# Mutating a nanobody against acetolactate synthase

The target was acetolactate synthase from Marivivens, possibly a single domain of it.

Target sequence: MPSGLSVTLHEVIAEEGLTRFRFIAPAIADLDYADVSADIATLCETVAIPSLDEGVEQVVISLSAEIVPFGETAPEITQFFDPFVIEDGRCMWEPF

Starting nanobody: QVQLVESGGGLVQAGGSLRLSCAASGFTLSGGMVWWYRQAPGKEREWVAAIIISSGSTWYADSVKGRFTISRDNAKNTVYLQMNSLKPEDTAVYYCNVQPLGGGEKVSEYWGQGTQVTVSA

Numbering is sequential along each chain and follows no antibody scheme. All structures and binding effects were computed, with no experimental measurements.

The nanobody sat against the target's strands and neighboring loops. Its Trp35, Tyr37 and Trp47 covered a patch around target Glu15, Leu18 and Arg20, while CDR2 reached target Gln58 and Pro95. CDR3 ran past target Phe81 and Pro83, and framework Trp111 rested on the target's Phe70–Thr73 loop. Each mutant was compared with the parent sequence, the best design up to that point.

1. S108E/E109A. Ser108 had hydrogen-bonded to the backbone of target Ala74, Pro75 and Ile77, while Glu109 lay against target Phe81 and bonded through its backbone to Gln79. Predicted affinity decreased sharply. No reliable pose emerged, perhaps because glutamate was too long for serine's niche, though either mutation could have been responsible.

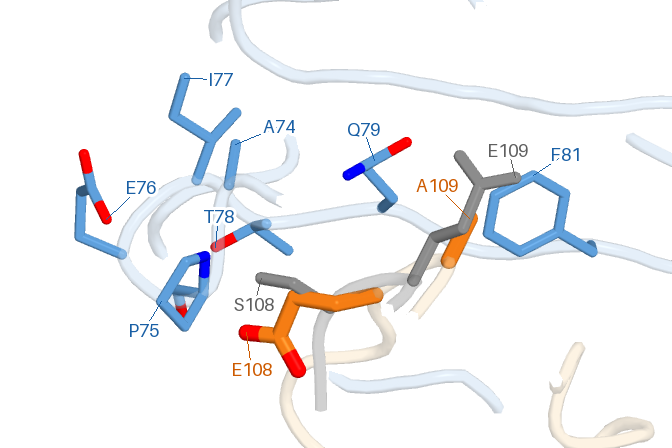
S108E/E109A near target Ala74–Gln79 and Phe81, with old side chains gray, new ones orange and target residues blue. The close-ups each come from a single predicted structure, whose polar contacts are dashed; only those that persist from model to model count as bonds in the text.

2. M33L/G102N. Met33 had rested on target Pro83, and Gly102 had grazed target Tyr33, Phe81 and Asp82. The pair was computed to be unfavorable. Leu33 kept the proline contact and Asn102 hydrogen-bonded to target Tyr33, but Pro100 left target Phe81 and Ser108 lost its bond to target Pro75, suggesting a costly shift in CDR3.

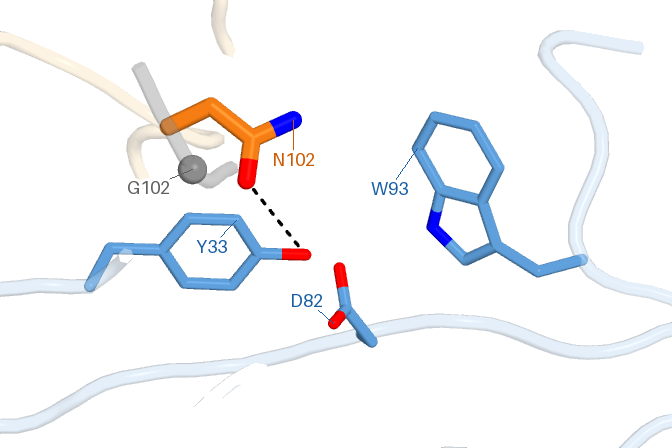
G102N with target Tyr33, Asp82 and Trp93.

3. Q99G/Y110N. Gln99 had hydrogen-bonded to target Arg20 and touched Phe81, while Tyr110 covered target Thr73 and Pro75. This mutant was much less likely to bind, by the model. Its placement was uncertain, plausibly because both smaller residues gave up contact surface.

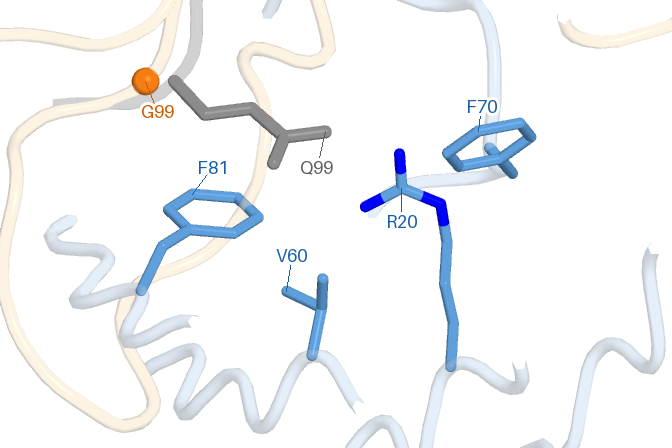
Q99G, overlaid on the parent's pose, with target Arg20, Val60, Phe70 and Phe81.

4. W59T. Trp59 in CDR2 had leaned on target Gln58. Predicted affinity increased, and this became the parent sequence. Thr59 hydrogen-bonded to Gln58 and touched target Phe96, which also met the nanobody's Trp35, Ala50 and Ile52. Removing the bulky indole probably let that terminal phenylalanine settle in.

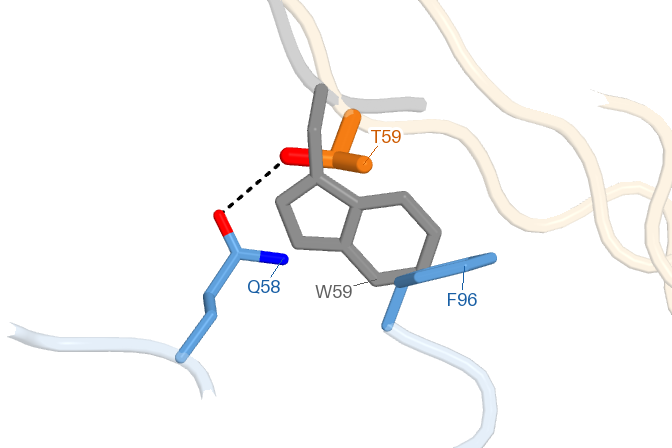
W59T with target Gln58 and Phe96.

5. W35Q/G102V. Trp35 had contacted target Leu18, Arg20, Val60 and Phe96, whereas Gly102 only brushed target Tyr33 and Phe81. The combination was predicted to be strongly deleterious. It had no dependable pose, probably because glutamine could not replace a broad aromatic ring on this largely hydrophobic patch.

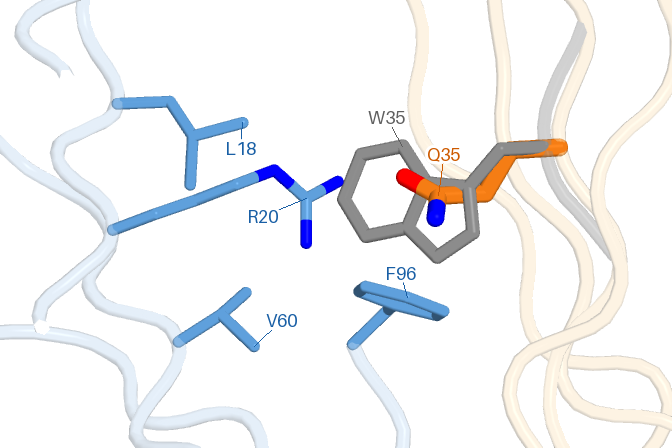
W35Q, overlaid on the parent's pose, with target Leu18, Arg20, Val60 and Phe96.

6. G103I/E109I. Gly103 had skimmed target Tyr33. In this parent, Glu109 formed a salt bridge with target Arg22 besides engaging Gln79 and Phe81. The mutant was expected to be a far weaker binder. The model could not place it confidently; lost charge pairing or a stiffer loop may have contributed.

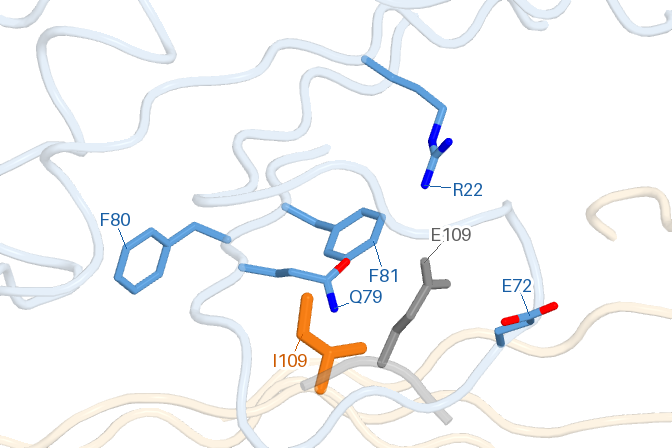
E109I with target Arg22, Glu72 and Gln79–Phe81.

7. G102V/E105P. Gly102 had made glancing contact with target Tyr33 and Phe81, and Glu105 had no stable partner. The pair was predicted to be beneficial and was carried forward. Val102 only grazed Tyr33, but Pro105 settled against target Asp30 and Leu31. Proline may have steadied the loop while removing a negative charge near target aspartates. Valine's tolerance here also implicated W35Q in mutant 5.

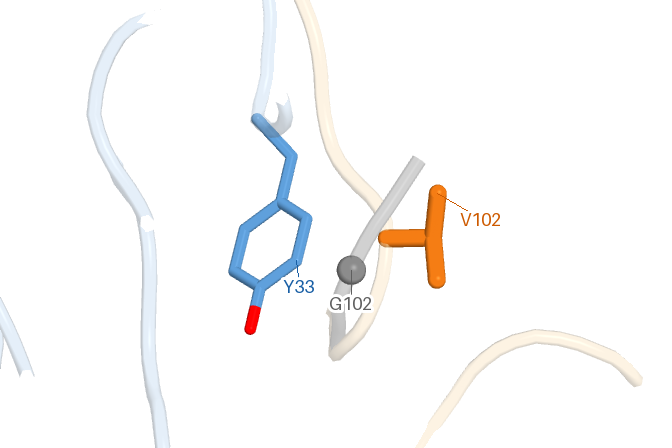
G102V with target Tyr33.

8. G103R/E109D. Gly103 had shared a backbone hydrogen bond with target Tyr33, and Glu109's backbone had bonded to target Gln79. Predicted affinity decreased greatly. Arg103 touched Tyr33 and Asp109 retained the contact with target Phe81, but both backbone bonds vanished. Keeping the negative charge was apparently not enough to preserve this loop's fit.

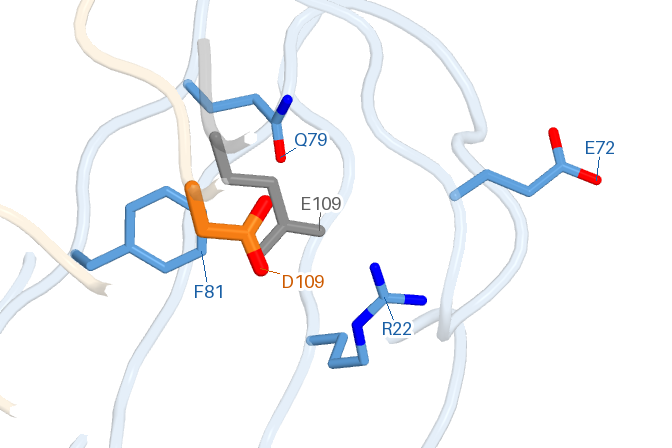
E109D with target Arg22, Glu72, Gln79 and Phe81.

9. G103W/G104W. Gly103 had bonded to the backbone of target Tyr33, while Gly104 lightly touched target Leu31, Asp32, Thr78 and Phe80. The double tryptophan was computed to be highly unfavorable. Neither ring found a lasting contact, suggesting that this turn needed glycine's small size or flexibility.

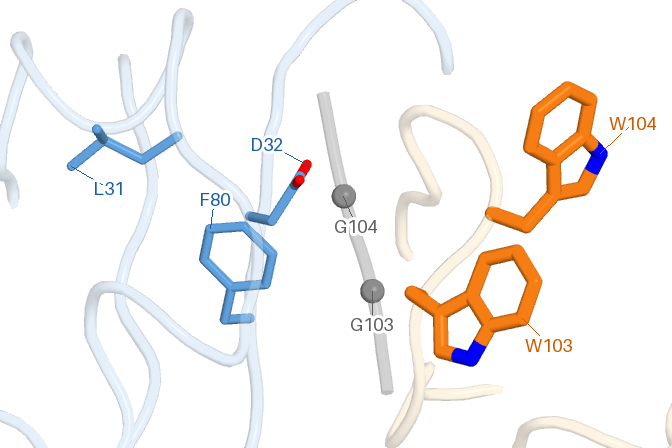
G103W/G104W with target Leu31, Asp32 and Phe80.

10. G104K/E109L. Gly104 had sat near target Leu31 and Asp32, and Glu109 against target Gln79 and Phe81. By the model, the mutant was far less likely to bind. No convincing pose remained. Lysine may have crowded the turn, although its effect could not be separated from leucine's.

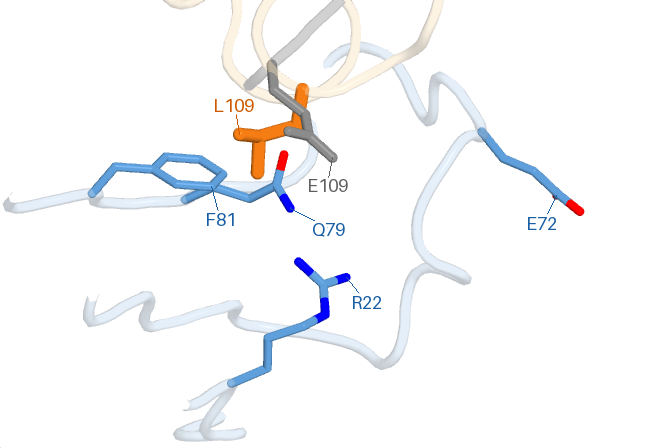
E109L, overlaid on the parent's pose, with target Arg22, Glu72, Gln79 and Phe81.

11. A50V/Q99E. Ala50 had touched target Phe96, and Gln99 had hydrogen-bonded to target Arg20. Expected to be a stronger binder, this mutant became the parent sequence. Glu99 formed a salt bridge with Arg20 and stayed against target Phe81, while Val50 kept the Phe96 contact. Trp35 regained contact with Arg20, though Thr59 loosened from target Gln58 and Phe96. Charge pairing and fuller hydrophobic packing could both have helped.

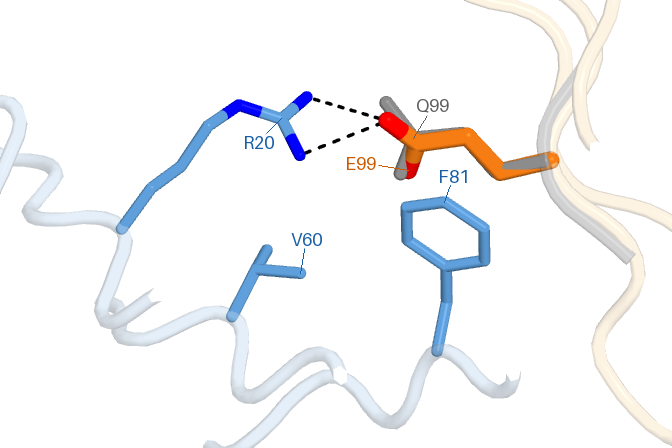
Q99E with target Arg20, Val60 and Phe81.

12. T59E/L101Q. Thr59 had been just within reach of target Gln58 and Phe96, and Leu101 had rested on target Pro83. These mutations were predicted to be very deleterious. Glu59 contacted both of threonine's neighbors, but Gln101 left Pro83, and Pro100 and Pro105 lost target contacts. A polar residue at 101 may have unseated CDR3.

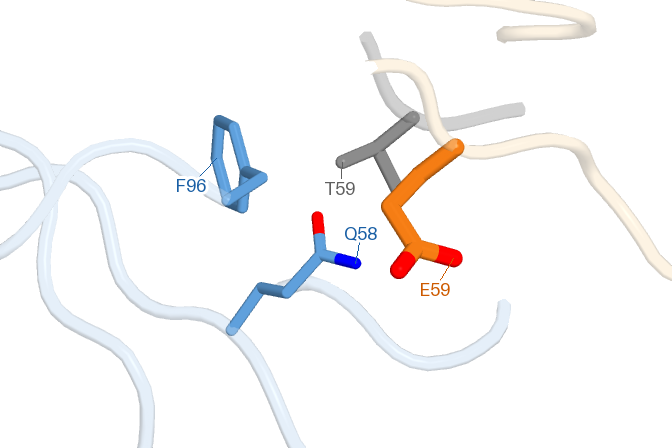
T59E with target Gln58 and Phe96.

13. S108G/E109R. Ser108 now only skirted the target's Ala74–Ile77 loop and Gln79, while Glu109 still engaged target Gln79 and Phe81. Predicted affinity decreased steeply. The pose was unresolved, possibly because glycine loosened the loop or the new arginine was repelled by target Arg22.

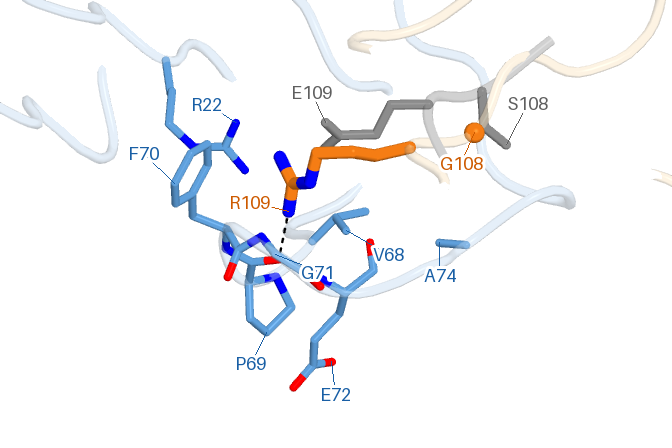
S108G/E109R with target Arg22, Val68–Glu72 and Ala74.

14. W35Q/V107S. Trp35 had covered target Leu18, Arg20, Val60 and Phe96, and Val107 had paired backbone to backbone with target Gln79. The model made this mutant much less likely to bind. It lacked a trustworthy pose, again consistent with a need for tryptophan, though serine may also have weakened the strand-like pairing.

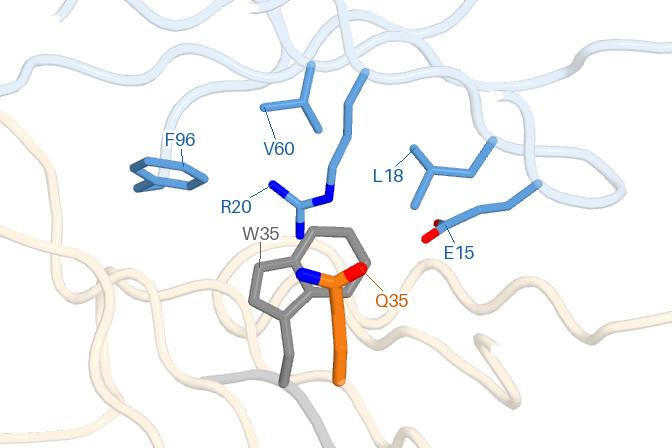
W35Q with target Glu15, Leu18, Arg20, Val60 and Phe96.

15. T59W/P105E. Thr59 had grazed target Gln58 and Phe96, while Pro105 lay along target Asp30, Leu31 and Asp32. Restoring the starting residues was computed to be strongly unfavorable. Trp59 met target Gln58, Val85 and Glu94, but Glu105 found no steady partner, and Pro100 and Leu101 left target Phe81 and Pro83. This supported the earlier readings of both positions.

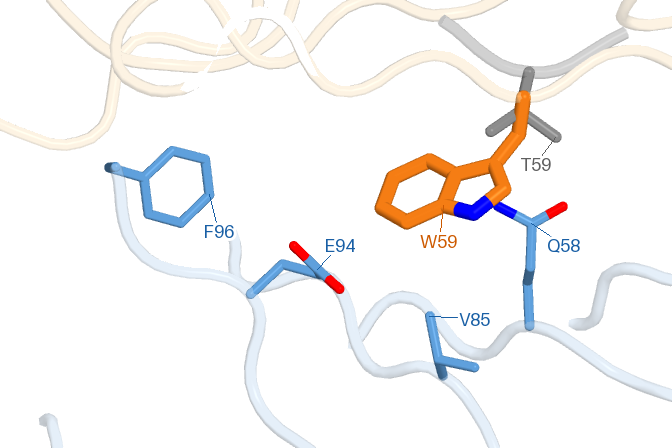
T59W with target Gln58, Val85, Glu94 and Phe96.

16. M33V/W35E. Met33 had contacted target Pro83, and Trp35 the patch around target Leu18 and Val60. A far weaker binder was expected from this pair. No credible pose was found. Despite nearby target Arg20, glutamate seemed no better than glutamine at replacing the ring, though the shorter Val33 may have shared the cost.

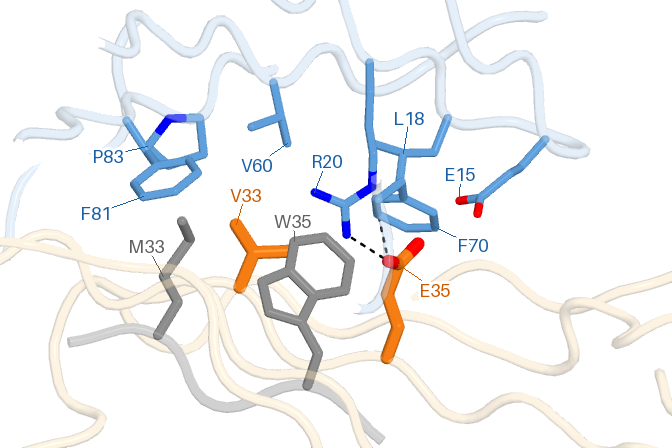
M33V/W35E with target Glu15, Leu18, Arg20, Val60, Phe70, Phe81 and Pro83.

17. L101M/E109L. Leu101 had sat on target Pro83, and Glu109 against target Gln79 and Phe81. Predicted affinity decreased. Met101 kept Pro83, while Leu109 touched target Thr73, Ala74 and Phe81, its backbone now bonding to Ala74 instead of Gln79. Pro105 slipped off target Asp30 and Leu31. Leucine thus permitted a pose, but apparently with CDR3 displaced.

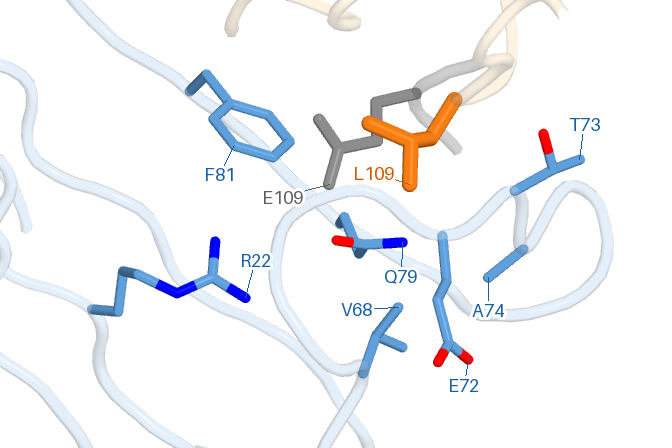
E109L with target Arg22, Val68, Glu72–Ala74, Gln79 and Phe81.

18. V107Q/S108E. Val107's backbone had bonded to target Gln79, and Ser108 had bordered the target's Ala74–Ile77 loop. The pair was predicted to be severely deleterious. Glu108 touched target Pro75, but Gln107 lost the backbone pairing, and Pro105 and Lys106 shed contacts. The longer side chains probably pushed this stretch away.

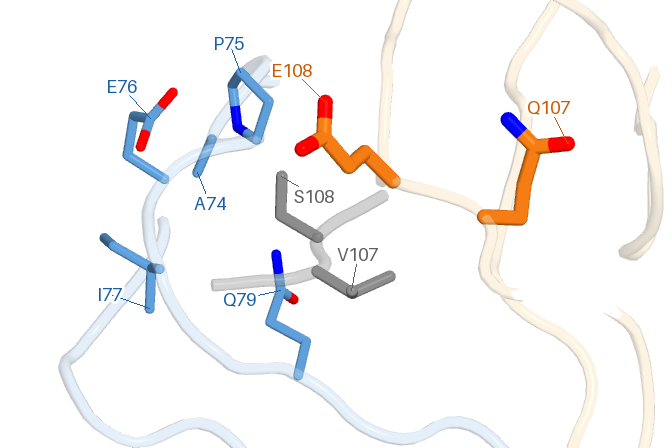
V107Q/S108E with target Ala74–Ile77 and Gln79.

The best design was mutant 11, carrying A50V/W59T/Q99E/G102V/E105P. It had a confidently modelled interface and was predicted to be a much stronger binder than the starting nanobody.

Final sequence: QVQLVESGGGLVQAGGSLRLSCAASGFTLSGGMVWWYRQAPGKEREWVAVIIISSGSTTYADSVKGRFTISRDNAKNTVYLQMNSLKPEDTAVYYCNVEPLVGGPKVSEYWGQGTQVTVSA

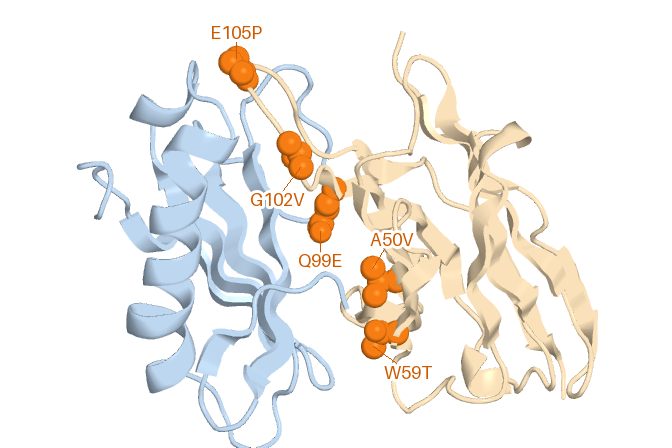
The final complex, with the target pale blue, the nanobody pale orange and side chains that differ from the start as orange spheres.

For this target, the predictions favor an aromatic core: Trp35 over target Leu18, Arg20, Val60 and Phe96, supported by Tyr37 and Trp47, with Tyr110 and Trp111 on the target's Phe70–Pro75 loop. They favor compact residues such as Val50 and Thr59 around target Phe96, an acid at 99 facing target Arg20, and hydrophobic residues at 33 and 101 against target Pro83.

In CDR3, they favor glycines at 103 and 104, Pro105 beside target Asp30–Asp32, a small Ser108, and Val107 and Glu109 holding their backbones against target Gln79. They disfavor polar replacements for Trp35, tryptophan at 59, bulk in the glycine turn and every tested replacement of Glu109. Only W59T was tested alone, so the other preferences remain inferences from paired mutations or modelled contacts.